Designing a minibinder for a GHMP kinase N-terminal domain-containing protein

The target is a GHMP kinase N-terminal domain-containing protein from Actinomycetes, possibly just one domain of it. The site combines a helical face, an exposed strand edge and adjoining loops.

Target sequence: MALDIDSILDRITSHALASGYFEAVNGHEPKNAPGSGLTAAVWVDAVQPAVSSSGLASSSALLVFYVRLYTSMHQEPQDAIDPNLVKALSALFSAYAGDFELGGDARMVDLRGAEGSLLSARAGYLNQDQRLLRVITITLPVIVNDAWDEVA

Starting binder: MTLIITLDKNLRVKKASSDNPGFGTIYIPEKDDGESLPDRIAYYIFLFMAKNPDADDFDIIIVID

In silico complex, binder last:
């Protein structure tokens, strides 16, 4: 089975779309200022061998995806910004934990952190082009089988 | 500041814990299964934020036990 990052990325993105929380879901932050709605951005950060077991002949890989949830701080009511982001975050945490094999495209979401990364999120701020954004970035570690095969 | 939400093998919230001593550790009974996982996760994140009103930056970790 060959590594298919695009299929896994599509599955991760489909959960954000299906949640109904996001005005937009894309592979990069938009160049235009977001409105009062939530935006999600999904991309892969790292591809590395999965080495939790003995024997480096394993073809398994760890893929670390980021799912960034964000919205403008320039909106009203400001008291709704964090609650709306947290509801979206919680929906995605649940979807990724529950879709353990990502629709069969992956071996597993690494919920035990066996390869050194956990399903997690960091809340913060991003100042972009003099616009303050509220940001929650999900780290989504995924293990795939048969990522690195040599055909004899 | 970090909130850790621990799931059991049935993907129910088993425990919520934080390095903030004001939050500490909350154990959830296994019999309490009427609420959805996303609502349960949101509840503990909101509780965590209420216990840390001065913190703008934080981490949330999901782990299975």
């Amino acid at each position: 089975m060959a590594l298919d990052i695009d299929s896994i990325l599509d599955r991760i993105t489909s959960h954000a779309l299906a949640s109904g929380y996001f005005e937009a879901v894309n592979g990069h932050e938009p160049k235009n200022a977001p409105g009062s709605g939530l935006t999600a951005a999904v991309w892969v950060d790292a591809v590395q061998p999965a080495v939790s077991s003995s024997g480096l002949a394993s073809s398994s890989a760890l893929l670390v995806f980021y799912v960034r949830l964000y919205t403008s701080m320039h909106q009203e009511p400001q008291d709704a910004i964090d609650p709306n982001l947290v509801k979206a975050l919680s929906a995605l945490f649940s979807a990724y934990a529950g879709d353990f094999e990502l629709g069969g495209d992956a071996r597993m979401v690494d919920l035990r952190g066996a390869e050194g990364s956990l399903l997690s999120a960091r809340a913060g701020y991003l100042n972009q082009d003099q616009r303050l954004l509220r940001v929650i970035t999900i780290t989504l570690p995924v293990i795939v089988n048969d990522a690195w095969d040599e055909v004899a | 500041m970090t909130l850790i939400i621990t799931l059991d093998k049935n993907l129910r919230v088993k425990k919520a814990s934080s390095d903030n001593p004001g939050f500490g550790t909350i154990y959830i009974p296994e019999k309490d299964d009427g609420e959805s996982l996303p609502d349960r996760i949101a509840y503990y994140i909101f509780l965590f934020m209420a216990k840390n009103p001065d913190a703008d930056d934080f981490d949330i970790i999901i782990v299975i036990d």

The binder's helix lies along the target from Asp82 to Ser94, while its last strand makes backbone hydrogen bonds with target Leu111, Leu119, Ala121 and Ala123. All changes are to the 65-residue binder, so higher residue numbers always belong to the target. Each trial modifies the incumbent, the best design so far. Every structure and binding effect here is computed, not measured.

Trial 1. Q: Pro38 rests on target Ser94, Ala42 hydrogen-bonds through its backbone to Ser90, and Asp57 only grazes the Arg122 region. What does Pro38Ala/Ala42Glu/Asp57Glu do? A: Predicted affinity rises, and this becomes the incumbent. Glu42 forms a salt bridge with target Lys87, and Glu57 forms one with Arg122 while contacting Gly124. Ala38 makes little contact, so the new charge pairs are the likeliest help, though neither is tested alone.

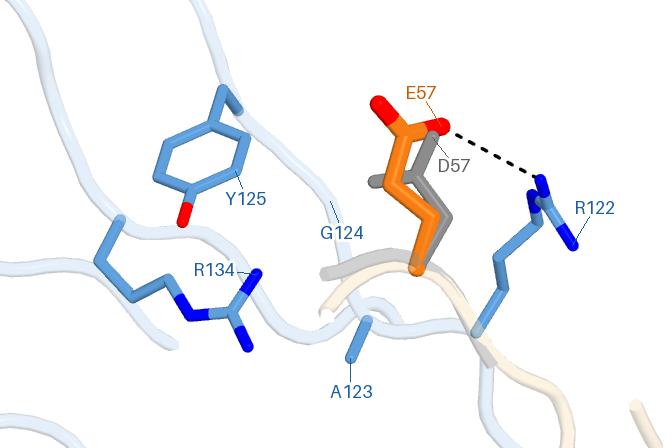
Asp57Glu is shown with the old side chain gray, the new one orange, and target residues including Arg122 and Gly124 blue. Dashes in these pictures mark polar contacts in a single prediction; the text follows the consensus of the predictions, so the two can differ.

Trial 2. Q: Lys9 sits near the like charge of target Arg112, Ile41 contacts Ser90 and Phe93, and Glu57 pairs with Arg122. How does Lys9Pro/Ile41Val/Glu57Ala fare? A: It is a far poorer predicted binder. No reliable pose emerges, so contacts cannot explain why. Trimming Ile41 and removing the Glu57 charge are plausible causes, as is strain from proline.

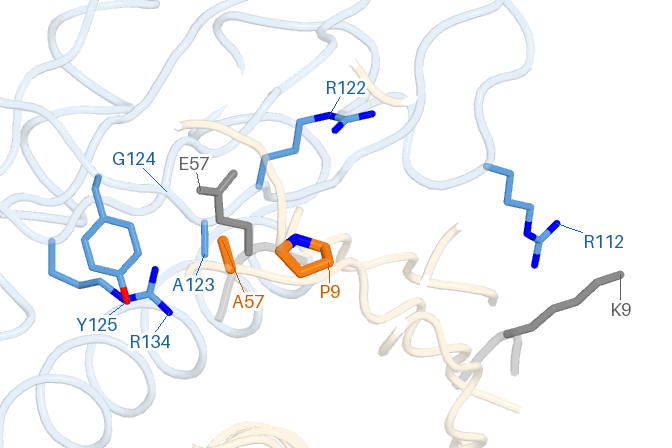
Glu57Ala and Lys9Pro appear with target Arg112, Arg122 and Tyr125.

Trial 3. Q: Lys15 has no lasting target contact, Val63 touches target Leu118, and Ile64 lies against Leu111 and Arg112. What follows from Lys15Arg/Val63Lys/Ile64Leu? A: Predicted affinity stays about level, and the incumbent stands. Leu64 reproduces the isoleucine's contacts, while Lys63 loosens its hold on Leu118 at no evident cost.

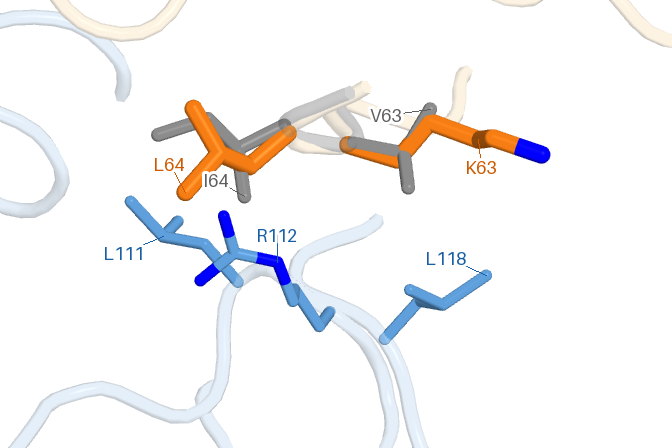
Ile64Leu and Val63Lys are drawn with target Leu111, Arg112 and Leu118.

Trial 4. Q: Thr6Val/Val63Lys/Ile64Leu repeats the changes beside target Leu118, Leu111 and Arg112, now with one at Thr6, outside the interface. What happens? A: This is a comparable predicted binder and is not kept. Here Lys63 does lean on Leu118, suggesting that lysine's hydrocarbon stem can stand in for valine.

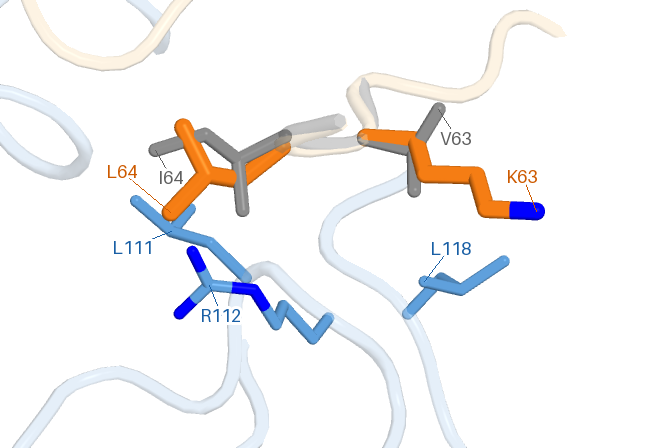
Target Leu111, Arg112 and Leu118 accompany Ile64Leu and Val63Lys.

Trial 5. Q: Asn20 and Leu47 lie off the interface, whereas Ile64 meets target Leu111 and Arg112. What does Asn20Ser/Leu47Asp/Ile64Gln bring? A: Predicted affinity hardly moves, leaving the incumbent in place. Gln64 gives up Arg112 but keeps the packing and backbone bond with Leu111, which may be all this position needs.

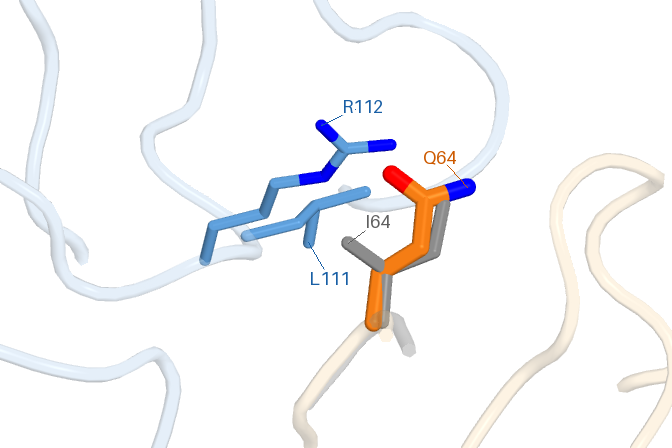
Ile64Gln is shown beside target Leu111 and Arg112.

Trial 6. Q: Leu37 contacts target Ser94, Phe46 covers Pro83 and Val86, Asp56 hydrogen-bonds to Tyr125, and Glu57 pairs with Arg122. What about Leu37Asn/Phe46Met/Asp56Trp/Glu57Asp? A: The set is predicted to destabilize the complex greatly. Met46 and Trp56 still pack, but Asn37 scarcely reaches Ser94. The Tyr125 hydrogen bond, the salt bridge from position 57 and Ile64's backbone bond to Leu111 all disappear, and these losses probably add up.

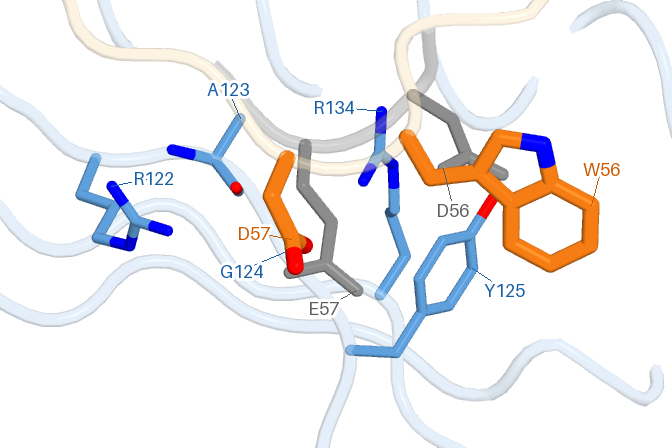
Asp56Trp and Glu57Asp appear with target Arg122, Tyr125 and Arg134.

Trial 7. Q: Leu11 grazes target Ala97, Glu42 pairs with Lys87, Phe46 covers Pro83 and Val86, and Phe58 rests on Ala123. How does Leu11Gln/Glu42Ser/Phe46Tyr/Phe58Leu compare? A: Predicted affinity falls steeply. Gln11 gains a hydrogen bond to the Ala97 backbone, but Ser42 loses the salt bridge, Tyr46 leaves Val86, and Leu58 keeps only its backbone bond. Binder Asp56 also releases Tyr125 and Arg134, perhaps because Phe58 helped position its loop.

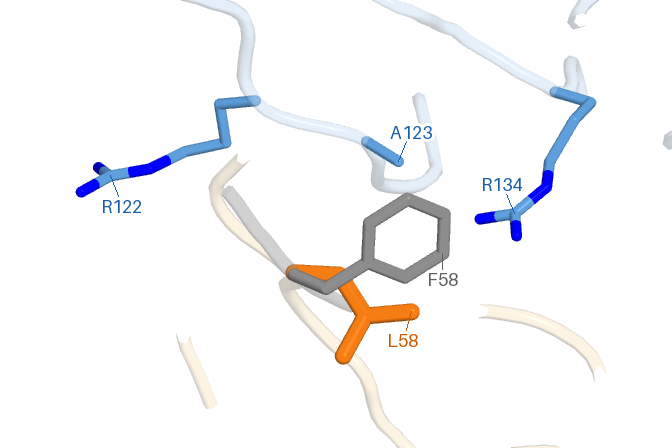
Phe58Leu is drawn with target Arg122, Ala123 and Arg134.

Trial 8. Q: Lys9 is near target Arg112, Ile62 sits against Phe93 and Leu119, and Val63 touches Leu118. What comes of Lys9Glu/Ile62Phe/Val63Phe? A: The result is a poorer predicted binder. Glu9 finds no partner and Phe63 makes only glancing contact. Phe62 retains its neighbors, but binder Ile60 loses Phe93, suggesting that the added rings crowd the strand.

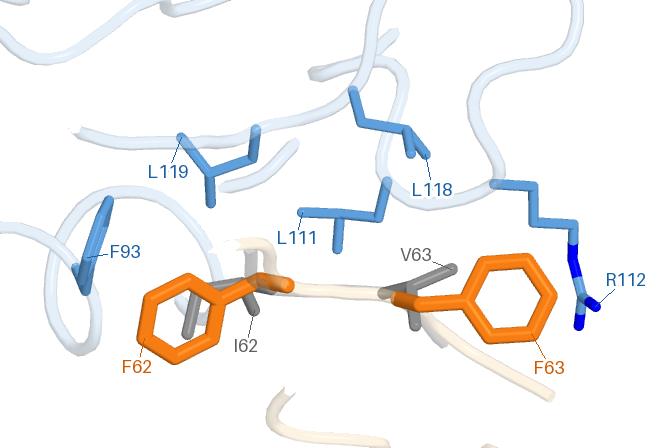
Ile62Phe and Val63Phe appear with target Phe93, Leu118 and Leu119.

Trial 9. Q: Ile45 and Phe46 share target Val86, Phe46 also reaches Pro83, Ile61 touches Leu118, and Ile64 meets Leu111 and Arg112. What does Ile45Val/Phe46Val/Ile61Val/Ile64Leu do? A: Predicted stability is about the same, so the incumbent stays. Val46 loses most of its contact, but the others keep theirs and Val61 adds Ser120. An aromatic ring at 46 seems dispensable.

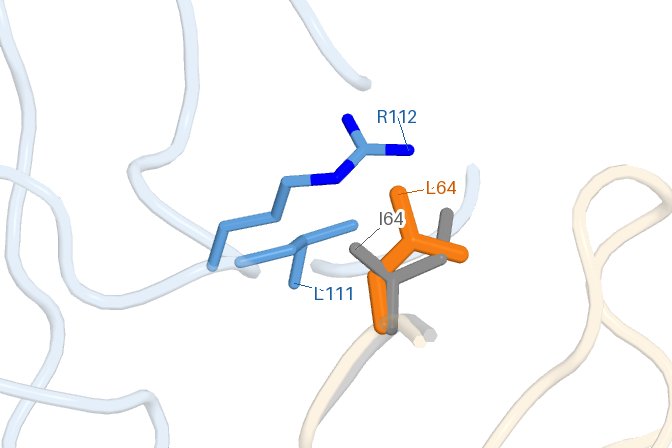
Ile64Leu is shown with target Leu111 and Arg112.

Trial 10. Q: Asp33 has no steady partner, Phe46 covers target Pro83 and Val86, Ile62 contacts Phe93 and Leu119, and Ile64 meets Leu111 and Arg112. How does Asp33Arg/Phe46Leu/Ile62Leu/Ile64Leu fare? A: It is a better predicted binder and becomes the incumbent. Leu46 keeps only Val86, the strand leucines keep the same partners, and Arg33 stays off the interface. These contacts do not explain the gain, though leucine's different branching may fit more comfortably.

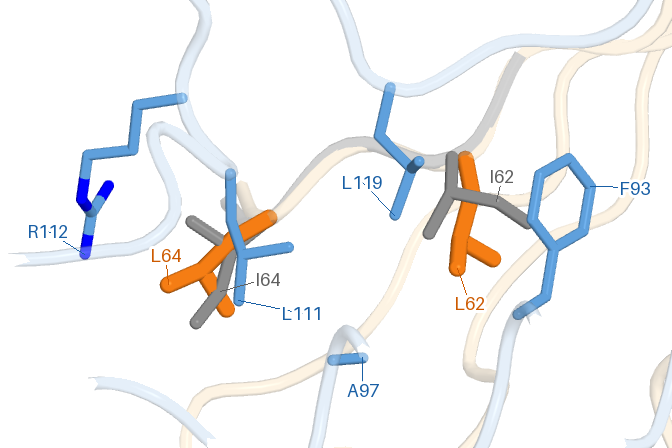
Ile62Leu and Ile64Leu are drawn with target Phe93, Leu111, Arg112 and Leu119.

Trial 11. Q: Ile4 lies off the interface, Leu11 grazes target Ala97, Leu64 contacts Leu111 and Arg112, and Asp65 brushes Arg112. What follows from Ile4Thr/Leu11Arg/Leu64Gln/Asp65Asn? A: Predicted affinity is little changed, and nothing carries forward. Arg11 bonds to the Ala97 backbone and leans on Leu111, possibly offsetting the Arg112 contacts lost at 64 and 65.

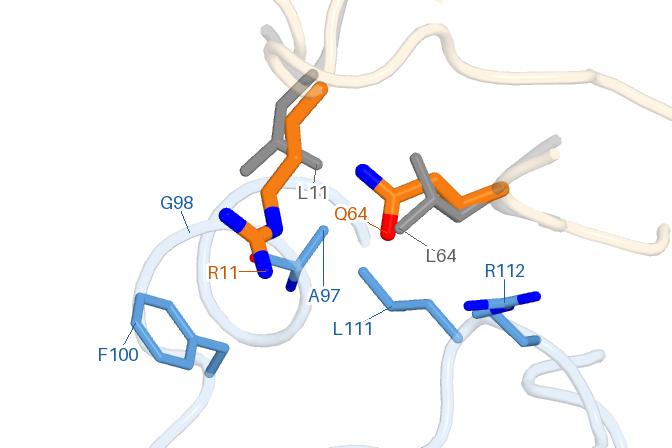
Leu11Arg and Leu64Gln appear with target Ala97, Leu111 and Arg112.

Trial 12. Q: Leu11 lightly touches target Ala97, Ala38 skims Ser90, Ala91 and Ser94, and Asp65 brushes Arg112. What happens with Leu11Gln/Ala38Ile/Asp65Ala? A: Predicted affinity falls. Gln11 bonds to Ala97 and Ile38 packs against the target helix, yet binder Asp56 and Leu64 lose their hydrogen bonds to Tyr125 and Leu111, respectively. Bulk at 38 may nudge the whole binder, trading distant contacts for local ones.

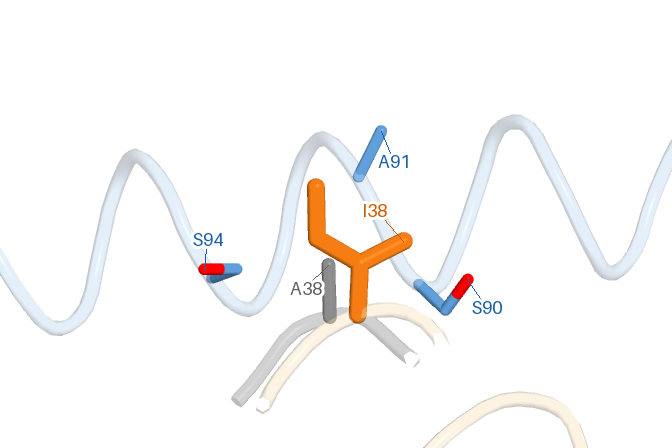
Ala38Ile is shown with target Ser90, Ala91 and Ser94.

Trial 13. Q: Leu11 grazes target Ala97, Ile45 rests on Val86 and Leu89, and Ile61 touches Leu118. What does Leu11Lys/Ile45Gln/Ile61Thr yield? A: It yields a much poorer predicted binder. Lys11 bonds to Ala97, Gln45 keeps its neighbors and Thr61 adds Ser120, although binder Glu57 slips off Tyr125. The cost is probably chemical: polar groups pressed against hydrocarbon shed water without gaining hydrogen bonds in return.

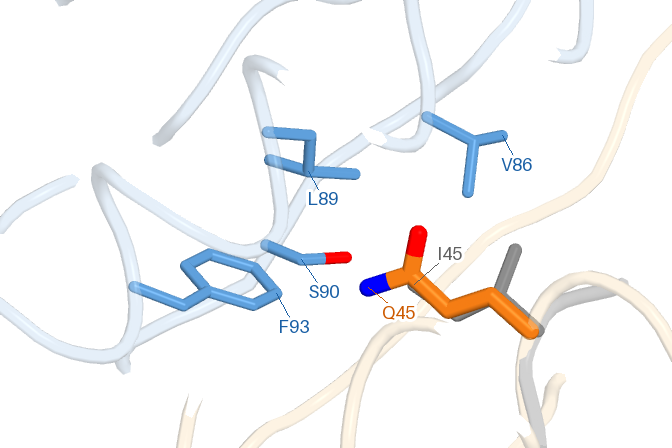
Ile45Gln appears with target Val86, Leu89, Ser90 and Phe93.

Trial 14. Q: Leu46 contacts target Val86, Glu57 pairs with Arg122, Leu62 meets Phe93 and Leu119, and Leu64 meets Leu111 and Arg112. What if Leu46Phe/Glu57Asp/Leu62Ile/Leu64Ile restores their starting residues? A: This is predicted to destabilize the complex. Phe46 regains Pro83 and Lys87, while binder Glu42 loses its Lys87 salt bridge, possibly through crowding. Asp57 still pairs with Arg122 but no longer packs against Gly124 or Tyr125, and binder Asp56 loses its Tyr125 hydrogen bond.

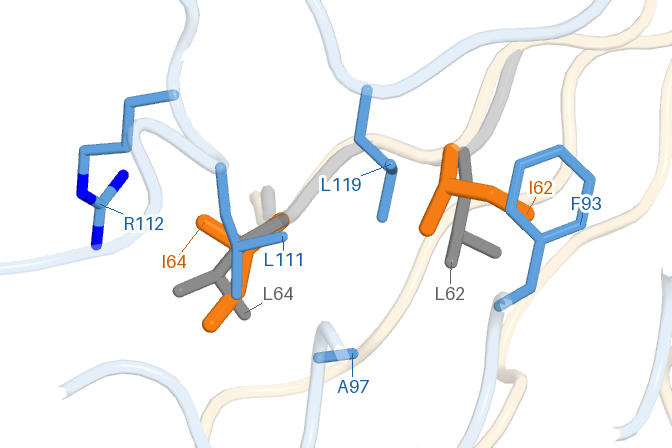
Leu62Ile and Leu64Ile are drawn with target Phe93, Leu111, Arg112 and Leu119.

Trial 15. Q: Glu42 pairs with target Lys87, Glu57 and Asp59 share Arg122, and Leu62 contacts Phe93 and Leu119. How does Glu42Met/Glu57Asp/Asp59Glu/Leu62Met compare? A: It is a poorer predicted binder. Glu59 and Met62 preserve their partners, so the likelier causes are the salt bridges lost at 42 and 57, along with binder Asp56's hydrogen bond to Tyr125.

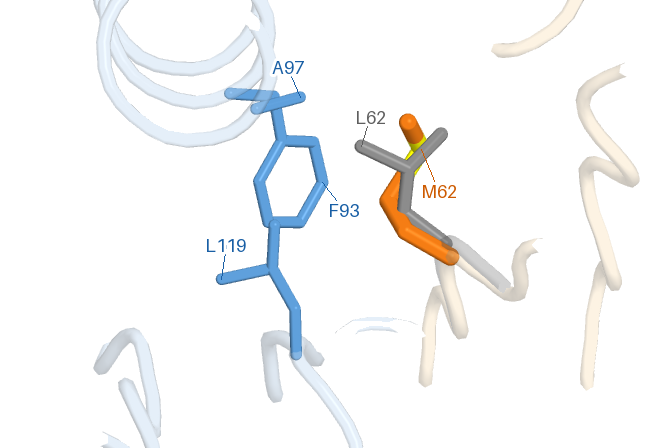
Leu62Met is shown with target Phe93, Ala97 and Leu119.

Trial 16. Q: Leu11 grazes target Ala97, Asp56 bonds to Tyr125 and Arg134, and Leu64 contacts Leu111 and Arg112. What comes of Leu11Arg/Asp56Pro/Leu64Gln? A: Predicted affinity holds roughly steady, and the incumbent remains. Pro56 gives up the Tyr125 hydrogen bond but retains that packing and the backbone bond to Arg134. Gln64 keeps Leu111, and Arg11 gains contacts with Ala97 and Phe100 that may compensate for any loss.

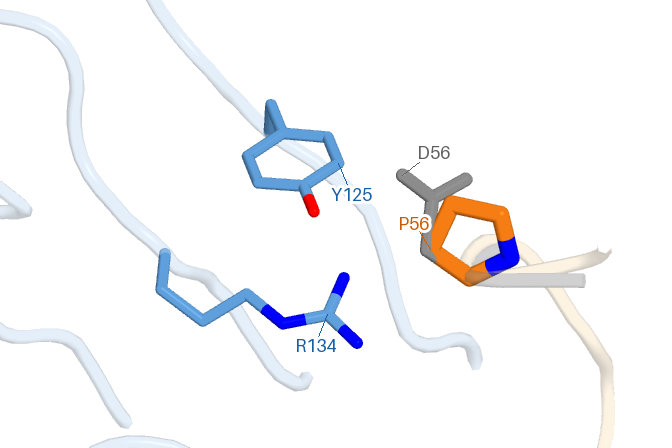
Asp56Pro appears beside target Tyr125 and Arg134.

Trial 17. Q: Leu37 rests on target Ser94, Ala38 skims the same helix, Glu57 pairs with Arg122, and Leu64 bonds to Leu111. What does Leu37Val/Ala38Glu/Glu57Lys/Leu64Phe do? A: Predicted affinity falls. Glu38 packs against Ser90 and Ala91, but Val37 hardly reaches Ser94, and Phe64 gains Ala97 while losing its backbone bond. Lys57 replaces a salt bridge with a like charge, which probably contributes.

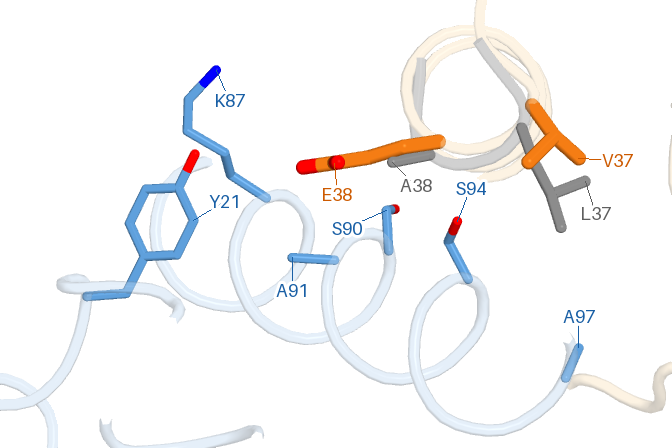
Ala38Glu and Leu37Val are drawn with target Ser90, Ala91 and Ser94.

Trial 18. Q: Leu37 contacts target Ser94, Ile45 meets Val86 and Leu89, Glu57 pairs with Arg122, and Asp65 brushes Arg112. What about Leu37Trp/Ile45Leu/Glu57Asp/Asp65Tyr? A: These changes are predicted to destabilize the complex severely. Trp37 extends to Ala97 and Gly98, and Leu45 adds Ser90, but binder Ile41 leaves Phe93 and the salt bridges from 42 and 57 break. The reshaped helix face may no longer seat as closely.

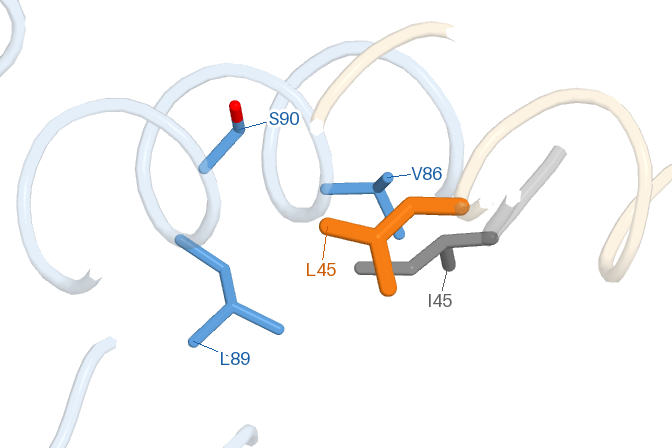
Ile45Leu is shown with target Val86, Leu89 and Ser90.

Trial 19. Q: Ile41, Ile60 and Leu62 all converge on target Phe93. How does Ile41Val/Ile60Glu/Leu62Met fare? A: Predicted affinity falls sharply, and there is no dependable pose from which to read contacts. Burying a charge beside Phe93 is a likely penalty. Ile41Val is also suspect, since trial 2 contains it and ends the same way.

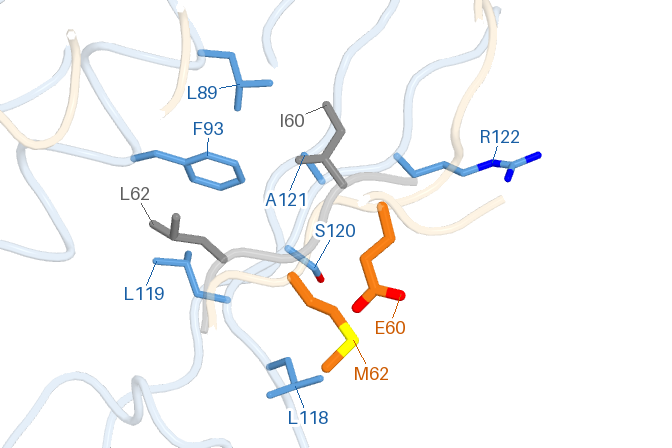
Ile60Glu and Leu62Met are laid onto the incumbent's pose, with target Leu89, Phe93, Leu119 and Ala121.

The best design comes from trial 10 and is a better predicted binder than the start, with a confidently modelled interface. It carries Asp33Arg/Pro38Ala/Ala42Glu/Phe46Leu/Asp57Glu/Ile62Leu/Ile64Leu.

Final binder: MTLIITLDKNLRVKKASSDNPGFGTIYIPEKDRGESLADRIEYYILLFMAKNPDADEFDIILVLD

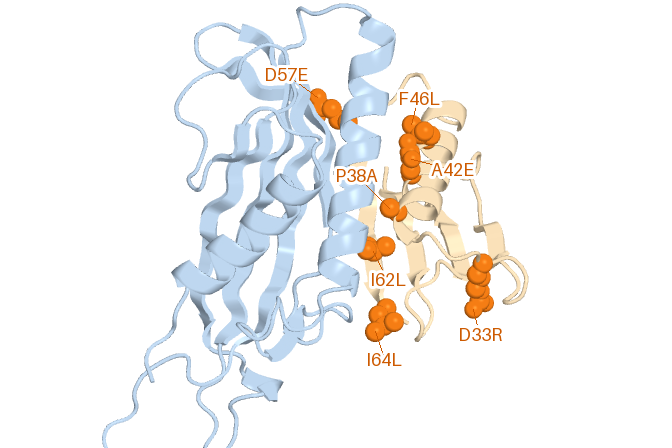
The final complex shows the target in pale blue, the binder in pale orange, and side chains that differ from the start as orange spheres.

The predictions favor a binder that pairs its backbone with the target at positions 58, 60, 62 and 64 and covers the neighboring hydrophobic patch with medium-sized aliphatic side chains. Ile41, Ile60 and Leu62 surround target Phe93, Ile45 covers Val86 and Leu89, and Leu46 adds to the Val86 contact. At the edges, Leu37 rests on target Ser94 and Phe58 on Ala123, while position 38 stays small.

Around that core, the predictions favor acids: Glu42 for target Lys87, and Glu57 with Asp59 for Arg122. At 57, glutamate reaches more reliably than aspartate. There is some latitude for proline at 56, lysine at 63 and glutamine at 64.

Because changes always come in groups, each warning is an inference. Still, the predictions favor avoiding polar residues at 45 and 60, a smaller residue at 41, aromatic rings at 37, 56 and 62 to 64, and any added contact that costs a salt bridge or a backbone hydrogen bond.